The target is bacterial photoactive yellow protein.

Target sequence: MTQTVAEPDVSPGRQETNSRDLPGPFAAPDLFDWLIVAAASDLDTLPYGVIAMDLDGVVLAYNSAESKYAGLGVERVLGRNFFSNVAPCMNNFMVAHRFQTEVDLDVIIDYVLTLRMKPQKVQLRLLKRSDVSRMYLIVQRRT

Starting minibinder sequence: EEDEEEEEEERLKEVLRFLKEVAELLKDVNLSAREKIHLMLNAIKEALRYFGDDFRDEFMRFYKRYAEEVRREERERKR

The two are predicted to dock like this:
């Protein structure tokens, strides 16, 4: 099995969801497909943080896990610009700039959150697709 | 006067503790040295944003006082 492509060709249909398929782990290959149809209440069942944004970075959804770990109430986040207002510490080349400049994005990076001077080691998953007008920042705290 | 200086020292200690904790967390993350330096700069920016411009002025005052105390202690130790 030799792989000649630099980027794996991940067909969304090769792994169909079954009766036990919650969106699964933080790194699930079909997470984006689940997120774009999820209701706000579905996002609150996830053990990791979810920030849904429009393409300008305005927060459309902010789940209970992220609200708890970041210490920010949903009412203080919804409708605000995430990178310029809510979390300016992430307005940088590693996160905000990638959302701004890449048309398709699915990466997991190590990161240290410093929001509100509360340092937390995390993995971030950056999700954006050229055919969808929402993008997602997914945050998994590491202990 | 001393109460104000004590409050400034506690605030600076909080910032230093925060920056030290960030540095500790960065030791074992899979990031380049450039990325780690950038995240340290982000942490400093967050501290400035959290405490505002007054923090920068207080930090500079604290640093000057600390430098004077270190010099005084060095003179006293040489005696």
């Amino acid at each position: 099995m030799t792989q000649t492509v630099a980027e794996p060709d991940v067909s969304p249909g090769r792994q169909e969801t079954n009766s036990r398929d919650l969106p699964g782990p933080f790194a699930a290959p079909d997470l984006f497909d689940w997120l774009i149809v999820a209701a706000a209440s579905d996002l609150d069942t996830l053990p990791y943080g979810v920030i849904a944004m429009d393409l300008d970075g305005v927060v459309l959804a902010y789940n209970s896990a992220e609200s708890k770990y970041a210490g920010l109430g949903v009412e203080r986040v919804l409708g605000r610009n995430f990178f310029s207002n809510v979390a300016p510490c992430m307005n940088n080349f590693m996160v905000a700039h990638r959302f701004q400049t890449e048309v398709d994005l699915d990466v997991i990076i190590d990161y240290v959150l410093t929001l509100r001077m509360k340092p937390q080691k995390v993995q971030l998953r950056l999700l954006k697709r050229s055919d969808v007008s929402r993008m997602y920042l997914i945050v998994q705290r590491r202990t | 006067e001393e109460d104000e200086e004590e409050e400034e020292e506690e605030r600076l200690k909080e910032v230093l503790r925060f920056l030290k904790e960030v540095a500790e967390l960065l030791k074992d993350v899979n990031l380049s040295a450039r990325e780690k330096i950038h995240l340290m700069l982000n942490a400093i920016k967050e501290a400035l944003r959290y405490f505002g411009d007054d923090f920068r002025d207080e930090f500079m005052r604290f640093y000057k006082r600390y430098a004077e105390e270190v010099r005084r202690e060095e003179r006293e130790r040489k005696r």

All structures and effects on binding described here are computed predictions, not measurements.

The first variant changes F to Y at binder position 18, and its predicted affinity rises above that of the starting design. Either ring, projecting from the first helix, rests against target T114, M117 and P119. Tyrosine keeps this packing and adds a hydroxyl, but no new hydrogen bond appears, so the contacts leave the gain unexplained. This variant becomes the baseline.

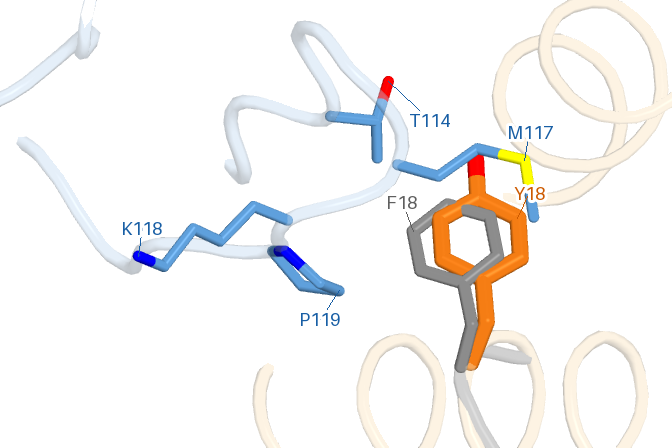
F to Y at position 18 beside target T114, M117, K118 and P119, with the old side chain gray, the new one orange and target residues blue. In every panel, a dashed line is a polar contact in that particular model; the text goes by what most predictions agree on, which may be fewer bonds.

With A to L at position 43, the modelled association with the target is weaker than in the baseline. Alanine, in the second helix, only grazes target T114, whereas leucine presses against it. Binder N42 also loses its hydrogen bond to the backbone of target C89, suggesting that the added bulk displaces a useful neighbor. Alanine stays.

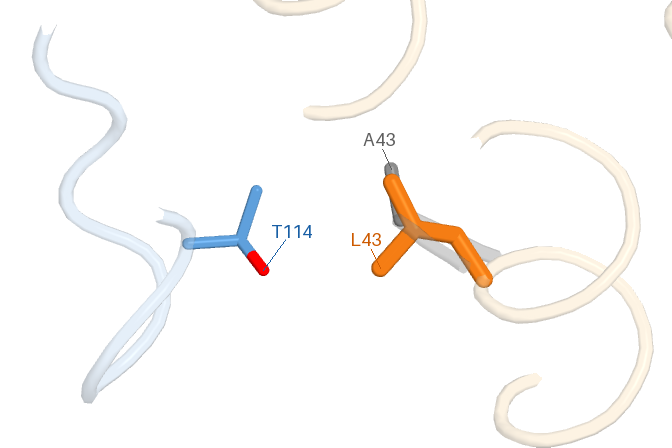
A to L at position 43, with target T114.

The predicted outcome of E to Q at position 74 is essentially no change in engagement of the target. The glutamate, in the third helix, merely brushes target F93, and glutamine makes no lasting contact. So peripheral a charge appears to matter little, and the substitution is set aside.

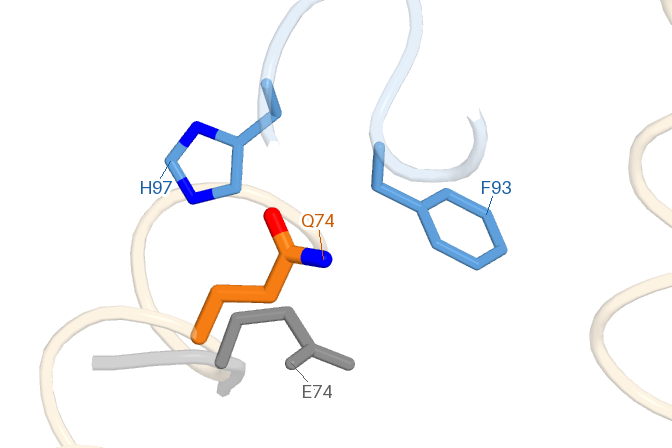
E to Q at position 74, with target F93 and H97 and the old binder superimposed on the new pose.

Next comes V to L at position 29; relative to the baseline, computed binding is about unchanged. Valine in this loop meets target K121, and leucine also reaches target D110. Other contacts are both gained and lost, perhaps cancelling out. Valine is retained.

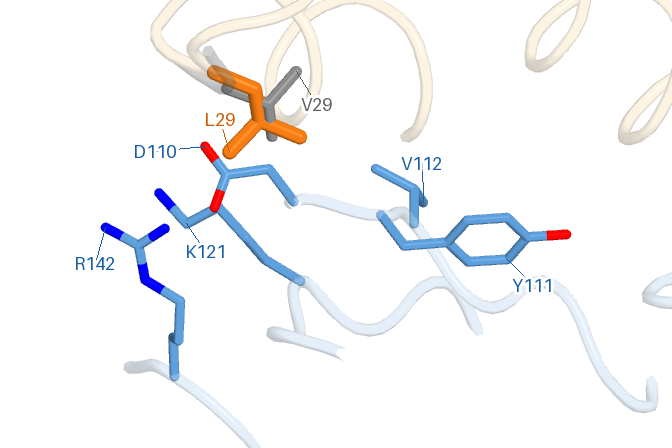
V to L at position 29, with target D110, Y111, V112, K121 and R142.

For L to Y at position 39 together with V to K at position 70, predicted binding is far lower. In the baseline, binder L39 lies against target M94 and Y111, and binder V70 against target F93. The variant cannot be placed reliably on the target. A bulky polar ring and a charge plausibly suit these nonpolar contacts poorly, but their effects cannot be separated. Neither is kept.

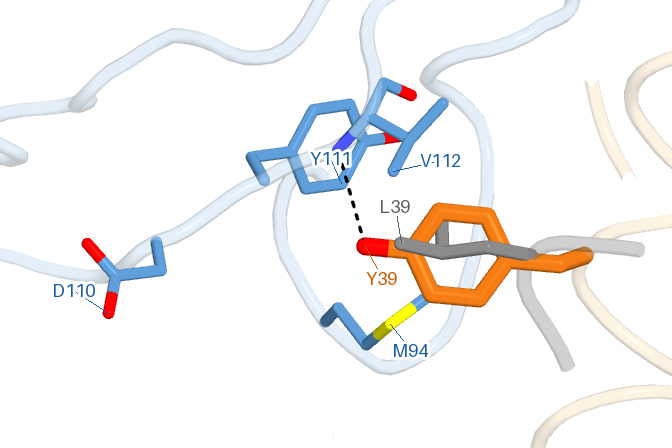
L to Y at position 39, with target M94, D110, Y111 and V112.

For modelled binding, E to H at position 21 is of little consequence. Both side chains lean on target P119 from the first helix, which suggests that this contact does not need a negative charge. The baseline keeps glutamate.

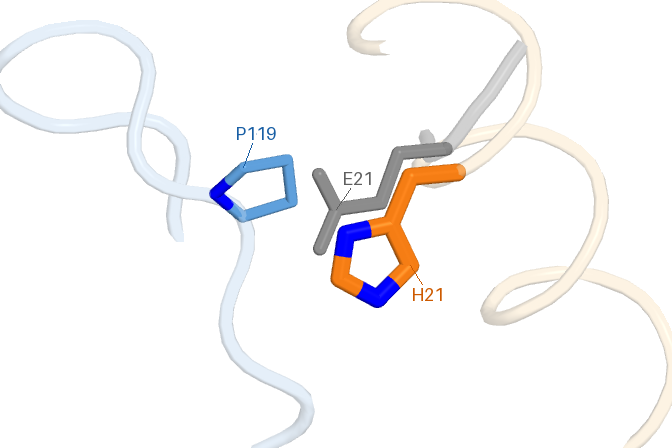
E to H at position 21, with target P119.

With R to K at position 49, predicted affinity stays roughly level with the baseline. Arginine, in the second helix, makes only glancing contact with target M117, and lysine finds no stable partner. The charge is conserved and there is apparently little packing to lose. Arginine remains.

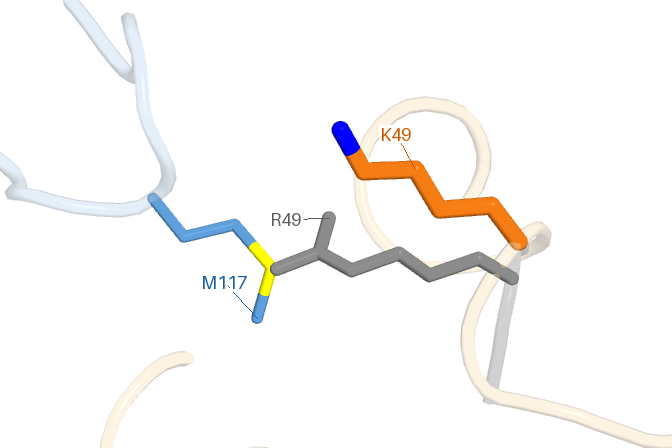
R to K at position 49, with target M117.

In the variant combining R to E at position 71 with E to Q at position 74, the computed association is about as strong as in the baseline. Binder R71 originally touches target H97, but neither new residue engages the target, and binder V70 leaves target F93. These third-helix contacts thus seem dispensable. The pair is not adopted.

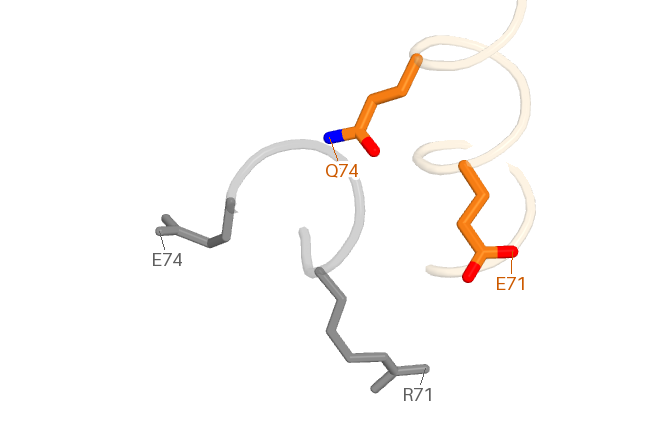
R to E at position 71 and E to Q at position 74, with the old binder superimposed on the new pose.

The expected outcome of L to I at position 39 is no appreciable change in engagement. Isoleucine sits against target M94 and Y111, as leucine does. The site appears to accept different branching when size and aliphatic character are preserved. Leucine carries forward.

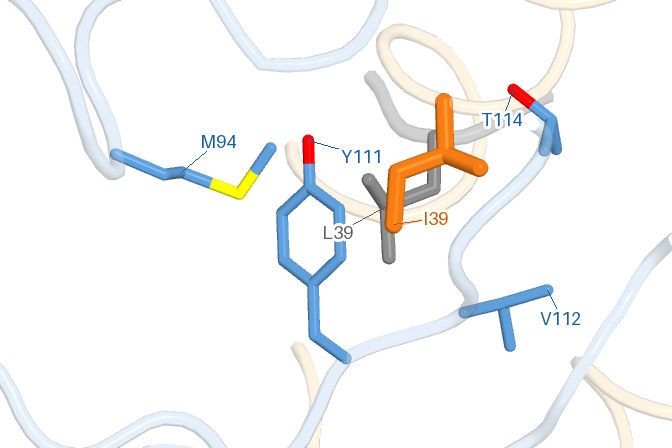
L to I at position 39, with target M94, Y111, V112 and T114.

The next substitution is V to I at position 29, and predicted binding persists at about the baseline level. Isoleucine keeps the contact with target K121 and extends to target D110 and Y111. As with leucine here, touching more of the target brings no evident benefit, so valine stays.

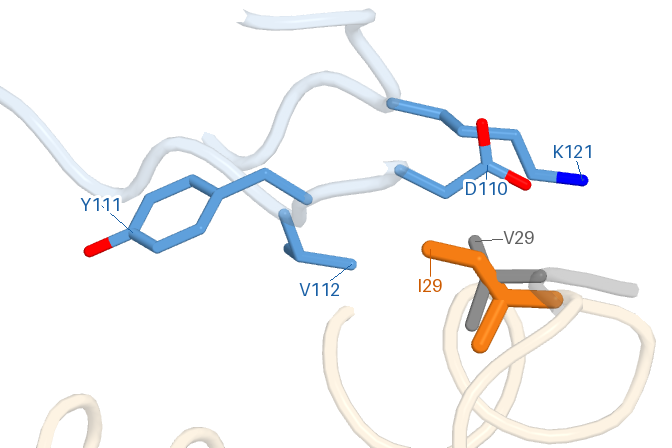
V to I at position 29, with target D110, Y111, V112 and K121.

For Y to M at position 18 with L to K at position 39, computed binding is much lower. No dependable pose emerges. Methionine removes the ring that covers target T114, M117 and P119, while lysine puts a charge where leucine meets target M94 and Y111. Burying a charge is generally costly, although either substitution may contribute. Both are discarded.

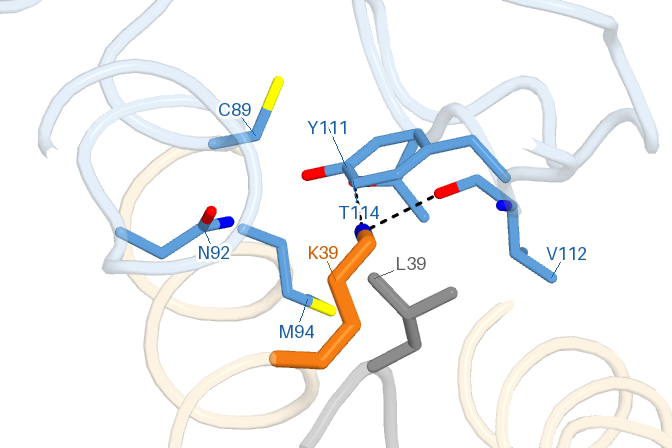
L to K at position 39, with target C89, N92, M94, Y111, V112 and T114.

For predicted binding, L to F at position 39 with V to T at position 70 is very harmful. Phenylalanine retains target M94 and Y111 and adds target V112, while threonine gives up target F93. Binder L31, E35 and H38 lose their packing against target D110, M94 and N92, respectively. The larger ring may wedge the surfaces apart, though its effect is not isolated. The baseline stands.

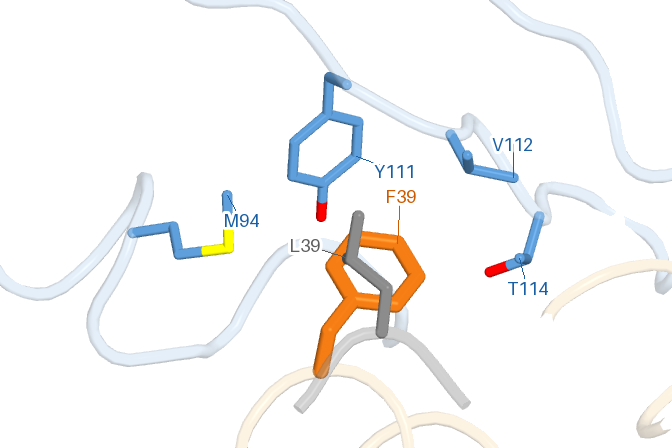
L to F at position 39, with target M94, Y111, V112 and T114.

With Y to K at position 18 and D to E at position 28, predicted affinity sinks below the baseline. Lysine keeps target M117 but loses target T114 and P119. Glutamate, at the end of the first helix, forms a salt bridge with target K121, which aspartate scarcely reaches. Losing the aromatic packing probably outweighs any benefit from the bridge, and the variant is dropped.

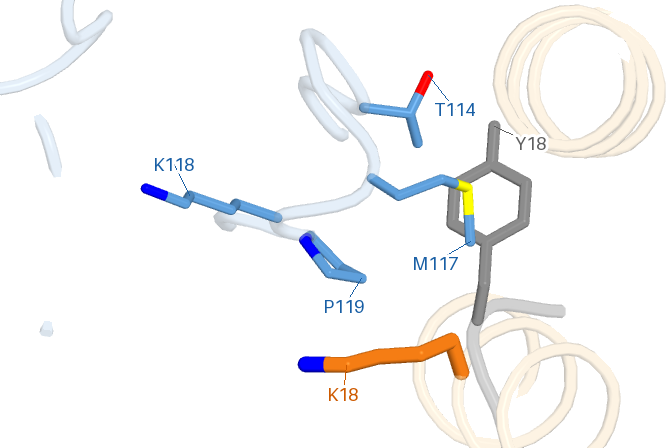
Y to K at position 18, with target T114, M117, K118 and P119.

In the variant with Y to W at position 50 and E to I at position 74, the modelled association is about as strong as in the baseline. Tryptophan, in the second helix, meets target M117 as tyrosine does, while isoleucine lacks even glutamate's faint contact with target F93. Either ring seems adequate at position 50. Neither substitution is retained.

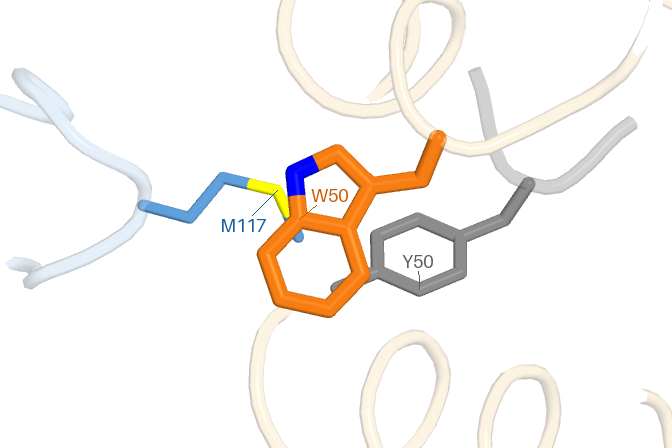
Y to W at position 50, with target M117.

The predicted outcome of D to E at position 28 with F to Y at position 51 is a large improvement in engagement. The longer acid again forms a salt bridge with target K121. Tyrosine, in the second helix, settles against target M117, where phenylalanine has no persistent contact in the baseline. Binder V22 also gains target T114, and binder R34 and E35 gain target F93, although binder H38 leaves target M94 and binder V70 leaves target F93. Securing separate parts of the interface may explain the gain, but neither substitution is tested alone. The pair enters the baseline.

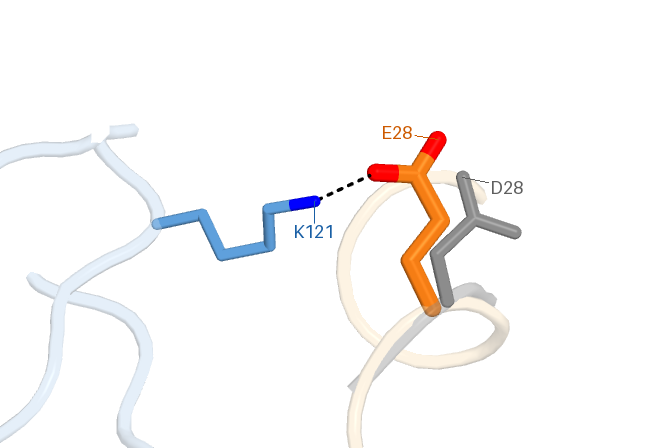
D to E at position 28, with target K121.

Next come E to M at position 1 and K to Q at position 45; relative to the new baseline, computed binding deteriorates. Neither site, at the chain's start or in the second helix, holds the target before or after. Binder R34 loses target F93 and binder E46 loses target M117, while binder R49 gains target P88. Any effect seems indirect, and its cause is unclear. Both substitutions are rejected.

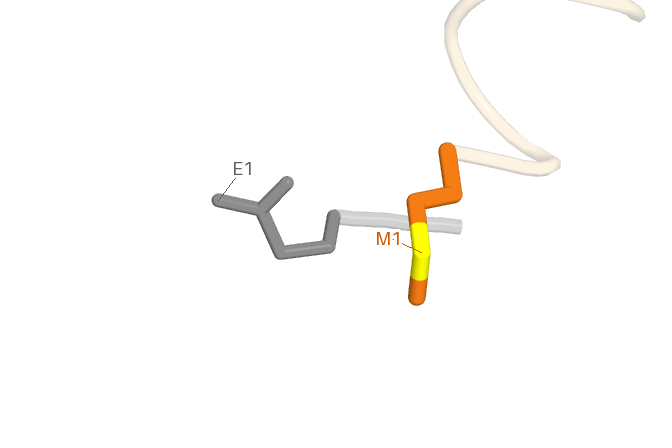
E to M at position 1, with the old binder superimposed on the new pose.

The best design overall carries F to Y at position 18, D to E at position 28 and F to Y at position 51. It is predicted to bind far better than the starting design, with a confidently modelled interface.

Final sequence: EEDEEEEEEERLKEVLRYLKEVAELLKEVNLSAREKIHLMLNAIKEALRYYGDDFRDEFMRFYKRYAEEVRREERERKR

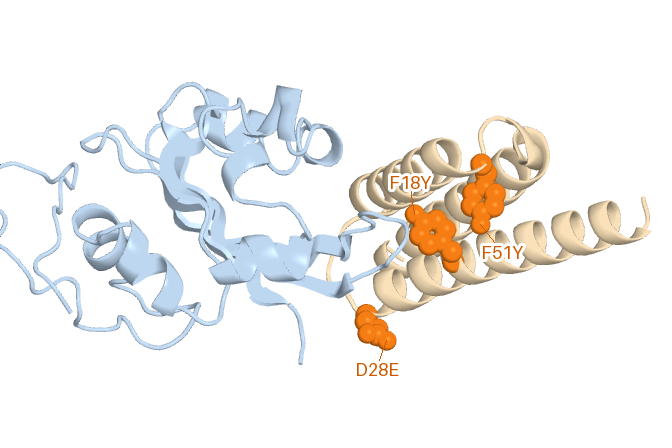
The final complex, with the target pale blue, the binder pale orange and the substituted side chains as orange spheres.

Against this target, the predictions favor an interface carried by the binder's first two helices and their connecting loop. Target T114, M117 and P119 suit an aromatic residue at binder position 18, with tyrosine preferred to phenylalanine. Target M117 also accepts tyrosine or tryptophan at binder position 50, and tyrosine at 51 is favored jointly with a glutamate at 28 that reaches target K121.

Target M94 and Y111 suit leucine or isoleucine at binder position 39, while position 43 fares better with small alanine than with leucine. Binder V22, L25, L26 and L31 add nonpolar packing, and binder N30, H38, N42 and E46 supply hydrogen bonds, though alternatives to these are untested.

The predictions discourage aromatic residues or lysine at position 39 and removal of the ring at 18, with the caution that this evidence comes from paired substitutions. Enlarging position 29 or changing the peripheral residues at 21, 49, 71 and 74 offers no computed advantage in these variants.